The site on this target, a YchJ-like middle NTF2-like domain from Chloroflexota, poses a mixed chemical problem. Aromatic and aliphatic side chains lie among charged groups and strand backbone, so an antibody Fv must cover nonpolar surface without leaving polar atoms unpaired. All structures and binding effects here are computed rather than measured, and may be mistaken.

Target: MKLCPCHSGEPYQTCCQPYHNGQPPPTPEALMRSRYAAYALGKVGYVLKTEHPDSPRLKTDVAAFRKDLKWFCEHTEFVGLHILKQATTSLEQATVTFHAVLIQDGRDASFTERSLFEKVNGRWLYVKPVTGRAWGA

Starting Fv: VH: EVKLEESGAELVRPGASVTLSCAASGYSFTRYYIHWVKQPPVGGLEWIGTLHPGSGDTAYNQNFKGRATLTADKSSSTAYMELRSLTSEDSAVYYCTRAPLNPMSASGYNYIDYWGQGTSVTVSS VL: DIQMTQSPSSLSASLGGKVTITCQSSQDVFKKLGWYQHKPGKGPRLLIHYASFLEPDIPSRFSGSGSGRDYSFSISNLEPEDTATYYCLQYFNTPWTFGAGTKLELK

Numbering is sequential along each chain, and binder residues are marked VH or VL. Each step is compared with the parent sequence, the best design so far.

## Step 1: VH S55D

VH S55, in CDR-H2, grazes target T60 and D61. With VH S55D, the binder is predicted to bind more weakly than the parent sequence. The aspartate makes only glancing contacts, while VH H52 loses its hydrogen bond to target D68 and VH D113 its salt bridge to target R107. Negative charge may be unwelcome near target D61.

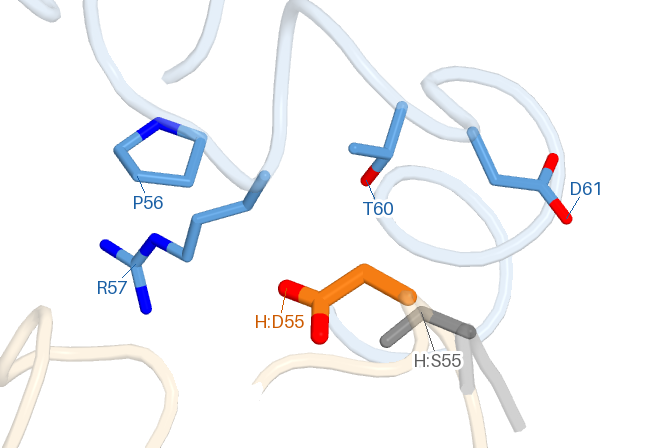
VH S55D near target P56, R57, T60 and D61, with the old side chain gray, the new one orange and target residues blue. The close-ups each come from a single predicted structure, whose polar contacts are dashed; a bond that most other predictions lack is treated as absent in the text.

## Step 2: VH D57W, P103S and Y111Q

VH D57 rests on target T60; in CDR-H3, VH P103 packs against target D68, L69 and F72, and VH Y111 skims target R107 and D108. The variant's modelled binding is worse. The tryptophan reaches target W135, but the glutamine finds no partner, and the serine retains only F72 of those packing contacts. Lost nonpolar contact may contribute, though no replacement is isolated.

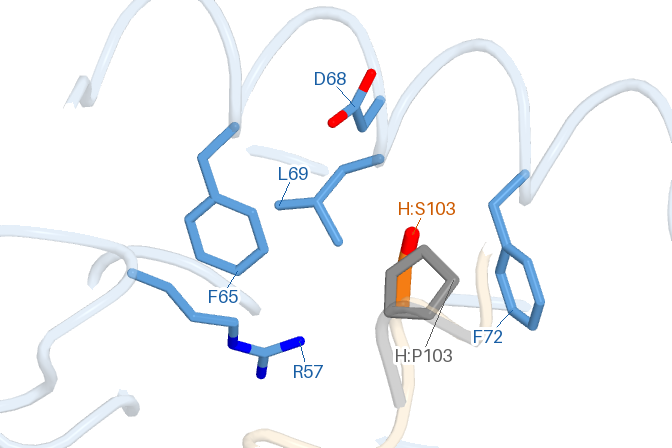
VH P103S with target R57, F65, D68, L69 and F72.

## Step 3: VL Y50A

VL Y50, in CDR-L2, lies against target T112 and hydrogen-bonds to it. With VL Y50A, the target is expected to find an essentially unchanged partner. Alanine makes no lasting contact, which suggests the tyrosine contributes little in this setting.

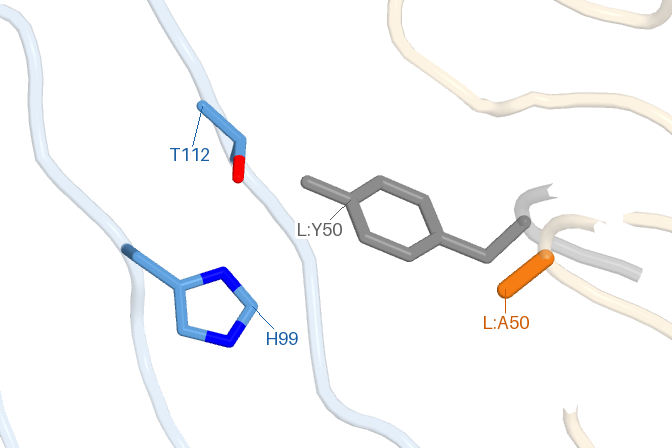
VL Y50A beside target H99 and T112.

## Step 4: VH L101I, VH S105R and VL Y50V

VH L101 leans on target D68, VH S105 hydrogen-bonds to target R57 and E113, and VL Y50 meets target T112. Once all three are replaced, the predicted grip is about as tight as before. The pose shifts and the arginine forms a salt bridge with target E113, while the isoleucine and valine touch little. Gains and losses may cancel.

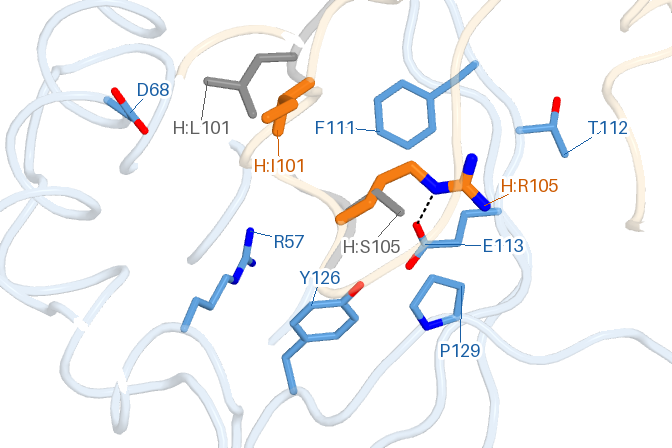
VH S105R and L101I among target R57, D68, F111, T112, E113, Y126 and P129.

## Step 5: VH L101V, VH D113I and VL E55A

VH L101 contacts target D68, while VH D113 and VL E55 both form salt bridges with target R107. The variant is computed to be a worse binder than the parent sequence. The pose moves, and none of the new side chains holds a contact. Removing both acidic partners of that arginine is a plausible cause.

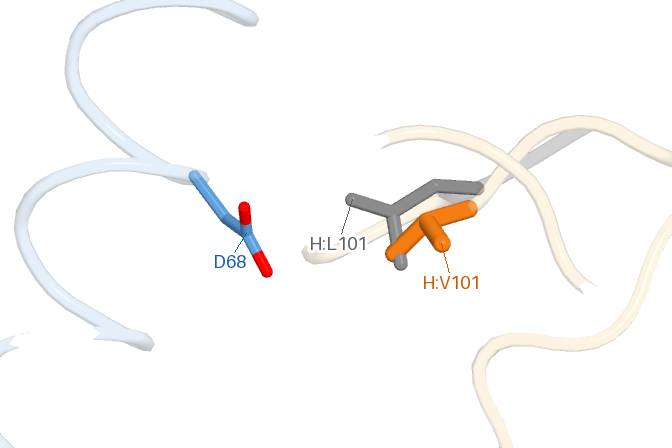
VH L101V near target D68.

## Step 6: VH A106I

VH A106 touches target Y126 and K128, with a backbone hydrogen bond to the former. VH A106I is predicted to bind about as strongly as the parent sequence. Isoleucine adds contacts with target E51, S55, R57 and P129, but VH M104 loses its backbone bond to target Y126. The bulk seems to fit at some cost to its neighbors.

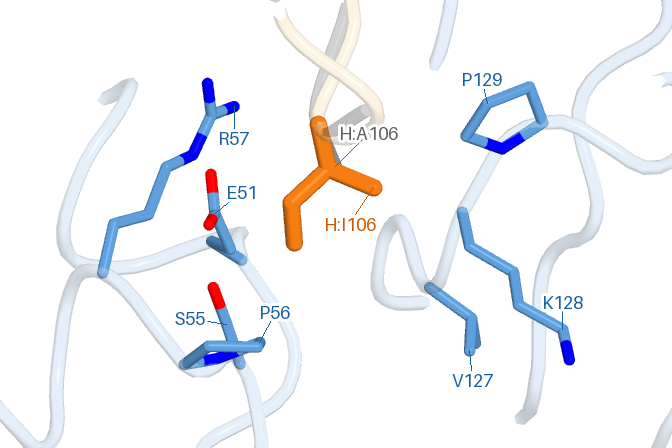
VH A106I among target E51, S55, P56, R57, V127, K128 and P129.

## Step 7: VL K32Q

VL K32, in CDR-L1, only brushes target T112. The modelled binding of VL K32Q is better, and it becomes the parent sequence. Glutamine packs against target F111 and T112 and hydrogen-bonds to the T112 backbone. A neutral amide probably suits this strand because it pairs with backbone without burying a charge.

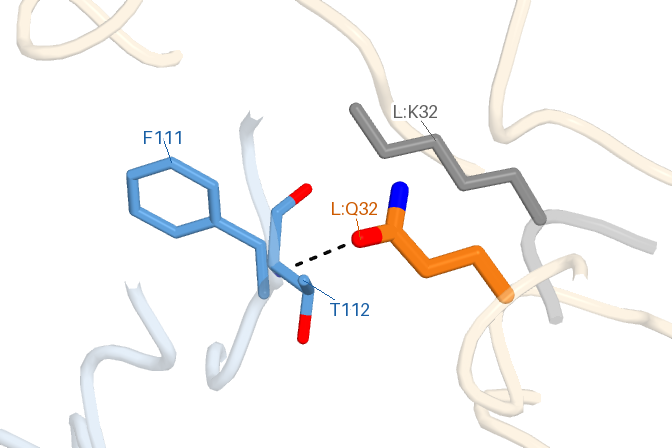
VL K32Q beside target F111 and T112.

## Step 8: VL E55P

VL E55, in CDR-L2, pairs with target R107. With VL E55P, the target is expected to find a looser partner. Proline loses the salt bridge, and VL H49 loses its bond to the backbone of target D108. Together with step 5, this suggests the glutamate helps secure that target loop.

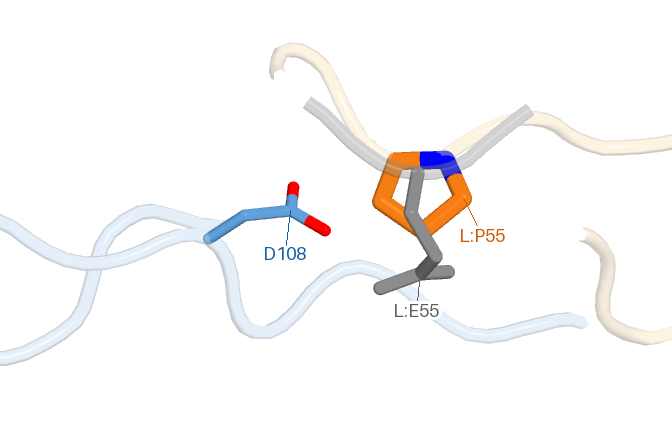
VL E55P near target D108, with the old binder laid onto the new pose.

## Step 9: VH H52I

VH H52, in CDR-H2, hydrogen-bonds to target D68. Once VH H52I is made, the predicted grip is far tighter, and the replacement is kept. Isoleucine scarcely reaches target D68, and VH P103 trades contact with that residue for target L69. These small changes do not explain so large a gain.

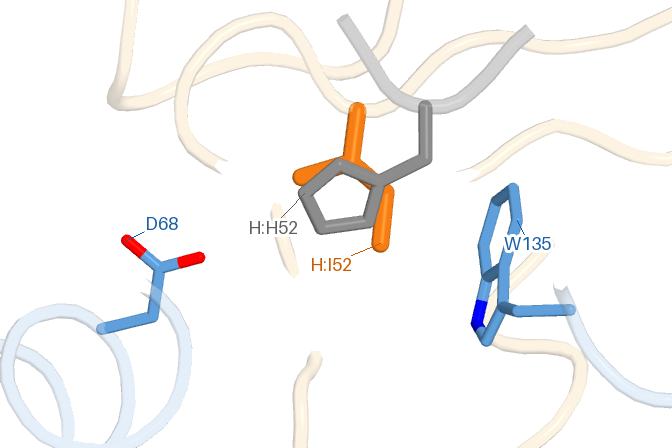
VH H52I with target D68 and W135.

## Step 10: VH S105N, VH S107I and VL Y50S

VH S105 bonds to target R57 and E113, VH S107 touches target P129, and VL Y50 now bonds to target H99. The variant is computed to be about as good a binder as the parent sequence. Isoleucine keeps the P129 contact, but the asparagine and serine give up those hydrogen bonds, which apparently matter little here or are compensated.

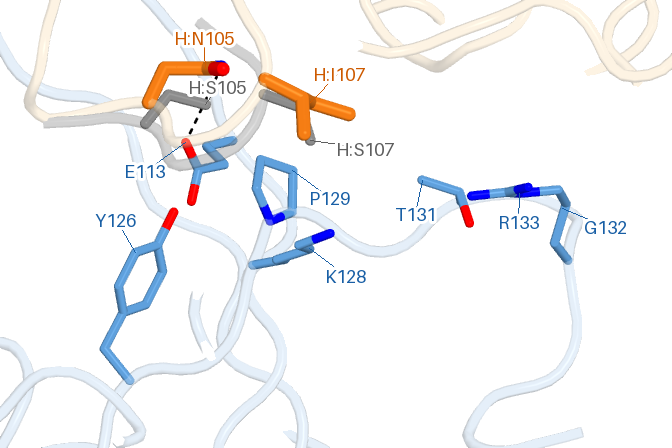
VH S105N and S107I near target E113, Y126, K128, P129, T131, G132 and R133.

## Step 11: VH I52Y, P100R and P103L

VH I52 grazes target D68, VH P100 has no steady partner, and VH P103 sits against target L69 and F72. The variant is predicted to bind more strongly, and all three replacements carry forward. Tyrosine hydrogen-bonds to target D68; arginine bonds to the side chain and backbone of target Q104, despite the like charge of nearby target R107. Leucine spreads across target F65, D68, L69 and F72, plausibly filling this largely nonpolar helical patch better. The credit cannot be divided.

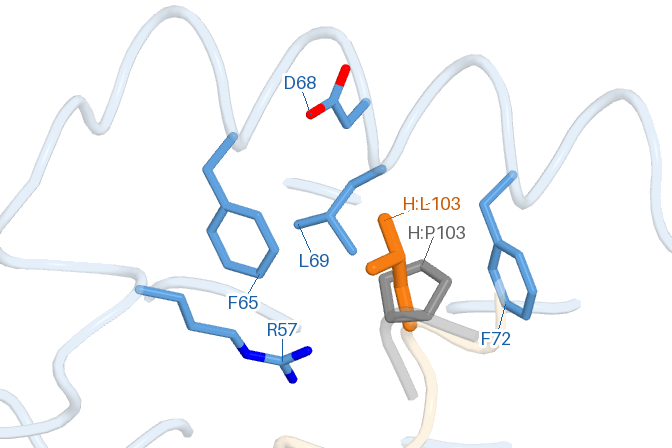
VH P103L with target R57, F65, D68, L69 and F72.

## Step 12: VL Q32A

VL Q32 contacts target F111 and bonds to the backbone of target T112. The modelled binding of VL Q32A is far worse. Alanine reaches neither, and VL H49 and VL Y50 also lose contacts. Since both lysine and alanine fare worse than glutamine, its reach and neutral amide probably matter together.

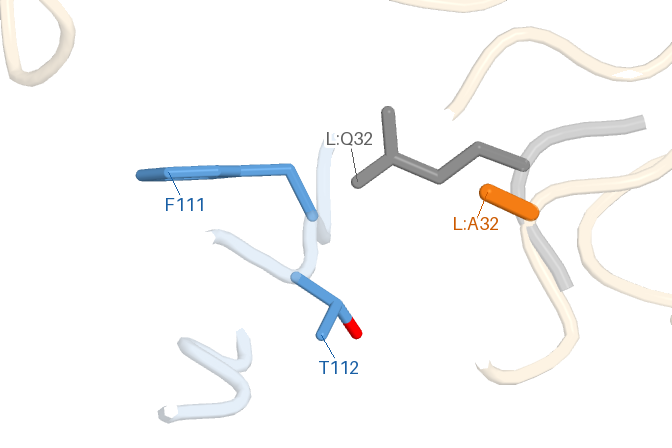
VL Q32A beside target F111 and T112.

## Step 13: VH S107R, VL F30M and VL F92L

VH S107 skims target P129, VL F30 lies on target T97 and T112, and VL F92 meets target T131. With these replacements, the target is expected to find a tighter partner, and all are retained. Arginine packs against target P129, methionine covers target T112 and E113, and leucine touches little. VH Y32 also gains target W71, and VH M104 target F98. Flexible side chains may let the interface settle, though no single cause is established.

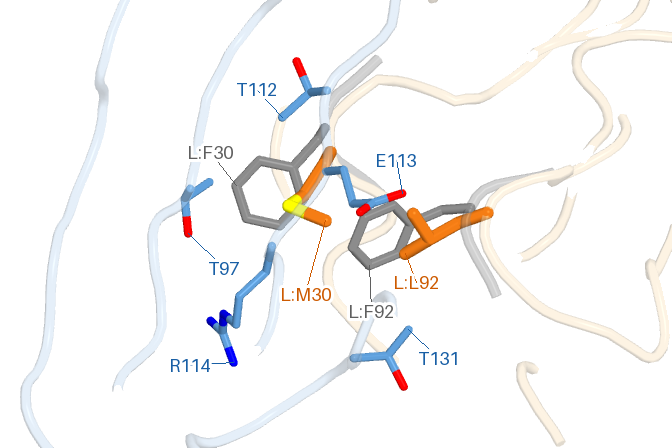
VL F30M and F92L near target T97, T112, E113, R114 and T131.

## Step 14: VH R31S, S105Y and A106L

VH R31, in CDR-H1, forms a salt bridge with target D68 and lies against target W71. VH S105 bonds to target R57 and E113, and VH A106 to target Y126. Once all three are replaced, the predicted grip is far looser. No reliable pose emerges, so new contacts are unknown. Positions 105 and 106 each accepted larger residues earlier; enlarging both, or losing the arginine, may be responsible.

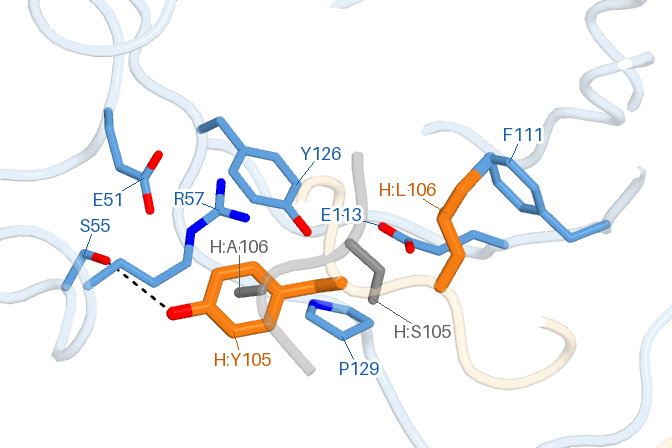
VH S105Y and A106L among target E51, S55, R57, F111, E113, Y126 and P129.

## Step 15: VH Y52T, VH R100S and VL Y50F

VH Y52 hydrogen-bonds to target D68, VH R100 to target Q104, and VL Y50 to target H99 and T112. The variant is computed to be a far worse binder. All these bonds vanish, and VH L103 and VH M104 lose aromatic contacts. VL position 50 tolerated earlier replacements, so the shortened VH side chains are likelier causes, though neither is isolated.

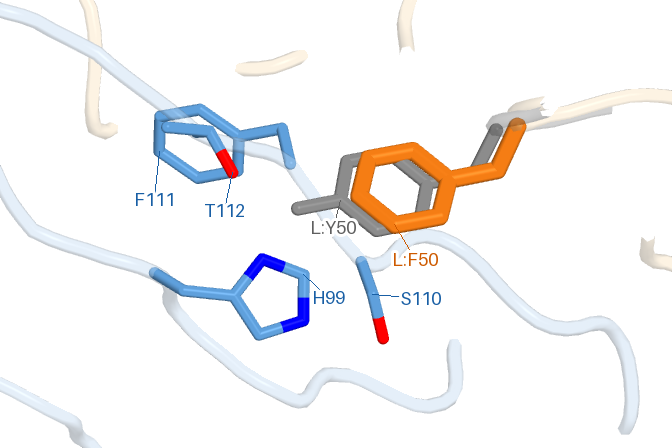
VL Y50F beside target H99, S110, F111 and T112.

## What the site asks of a binder

The best design comes from step 13, with a confidently modelled interface and far better predicted binding than the start. It carries VH H52Y, P100R, P103L and S107R, and VL F30M, K32Q and F92L.

Final Fv: VH: EVKLEESGAELVRPGASVTLSCAASGYSFTRYYIHWVKQPPVGGLEWIGTLYPGSGDTAYNQNFKGRATLTADKSSSTAYMELRSLTSEDSAVYYCTRARLNLMSARGYNYIDYWGQGTSVTVSS VL: DIQMTQSPSSLSASLGGKVTITCQSSQDVMKQLGWYQHKPGKGPRLLIHYASFLEPDIPSRFSGSGSGRDYSFSISNLEPEDTATYYCLQYLNTPWTFGAGTKLELK

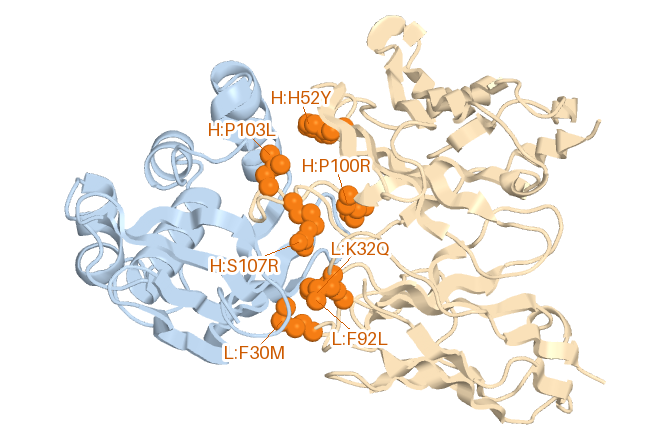
The final complex, with the target pale blue, the binder pale orange and side chains that differ from the start as orange spheres.

The predictions favor a nonpolar CDR-H3 tip: VH L103 against target F65, L69 and F72, and VH M104 among target Y36, Y39, F72, F78, F98, L102 and F111. Around it they favor long side chains with polar ends, VH R31 and VH Y52 at target D68 and VH R100 at target Q104, although this evidence comes from combined replacements. The clearest single preferences are glutamine at VL 32, pairing with the backbone of target T112, and isoleucine over histidine at VH 52.

Extra contacts alone bring no predicted gain at VH 106, and VL 50 appears tolerant. The models argue against aspartate at VH 55, removing the glutamate at VL 55, truncating VL 32, and shortening VH 52 and VH 100 together. Enlarging both VH 105 and VH 106 while giving up VH R31 is also disfavored.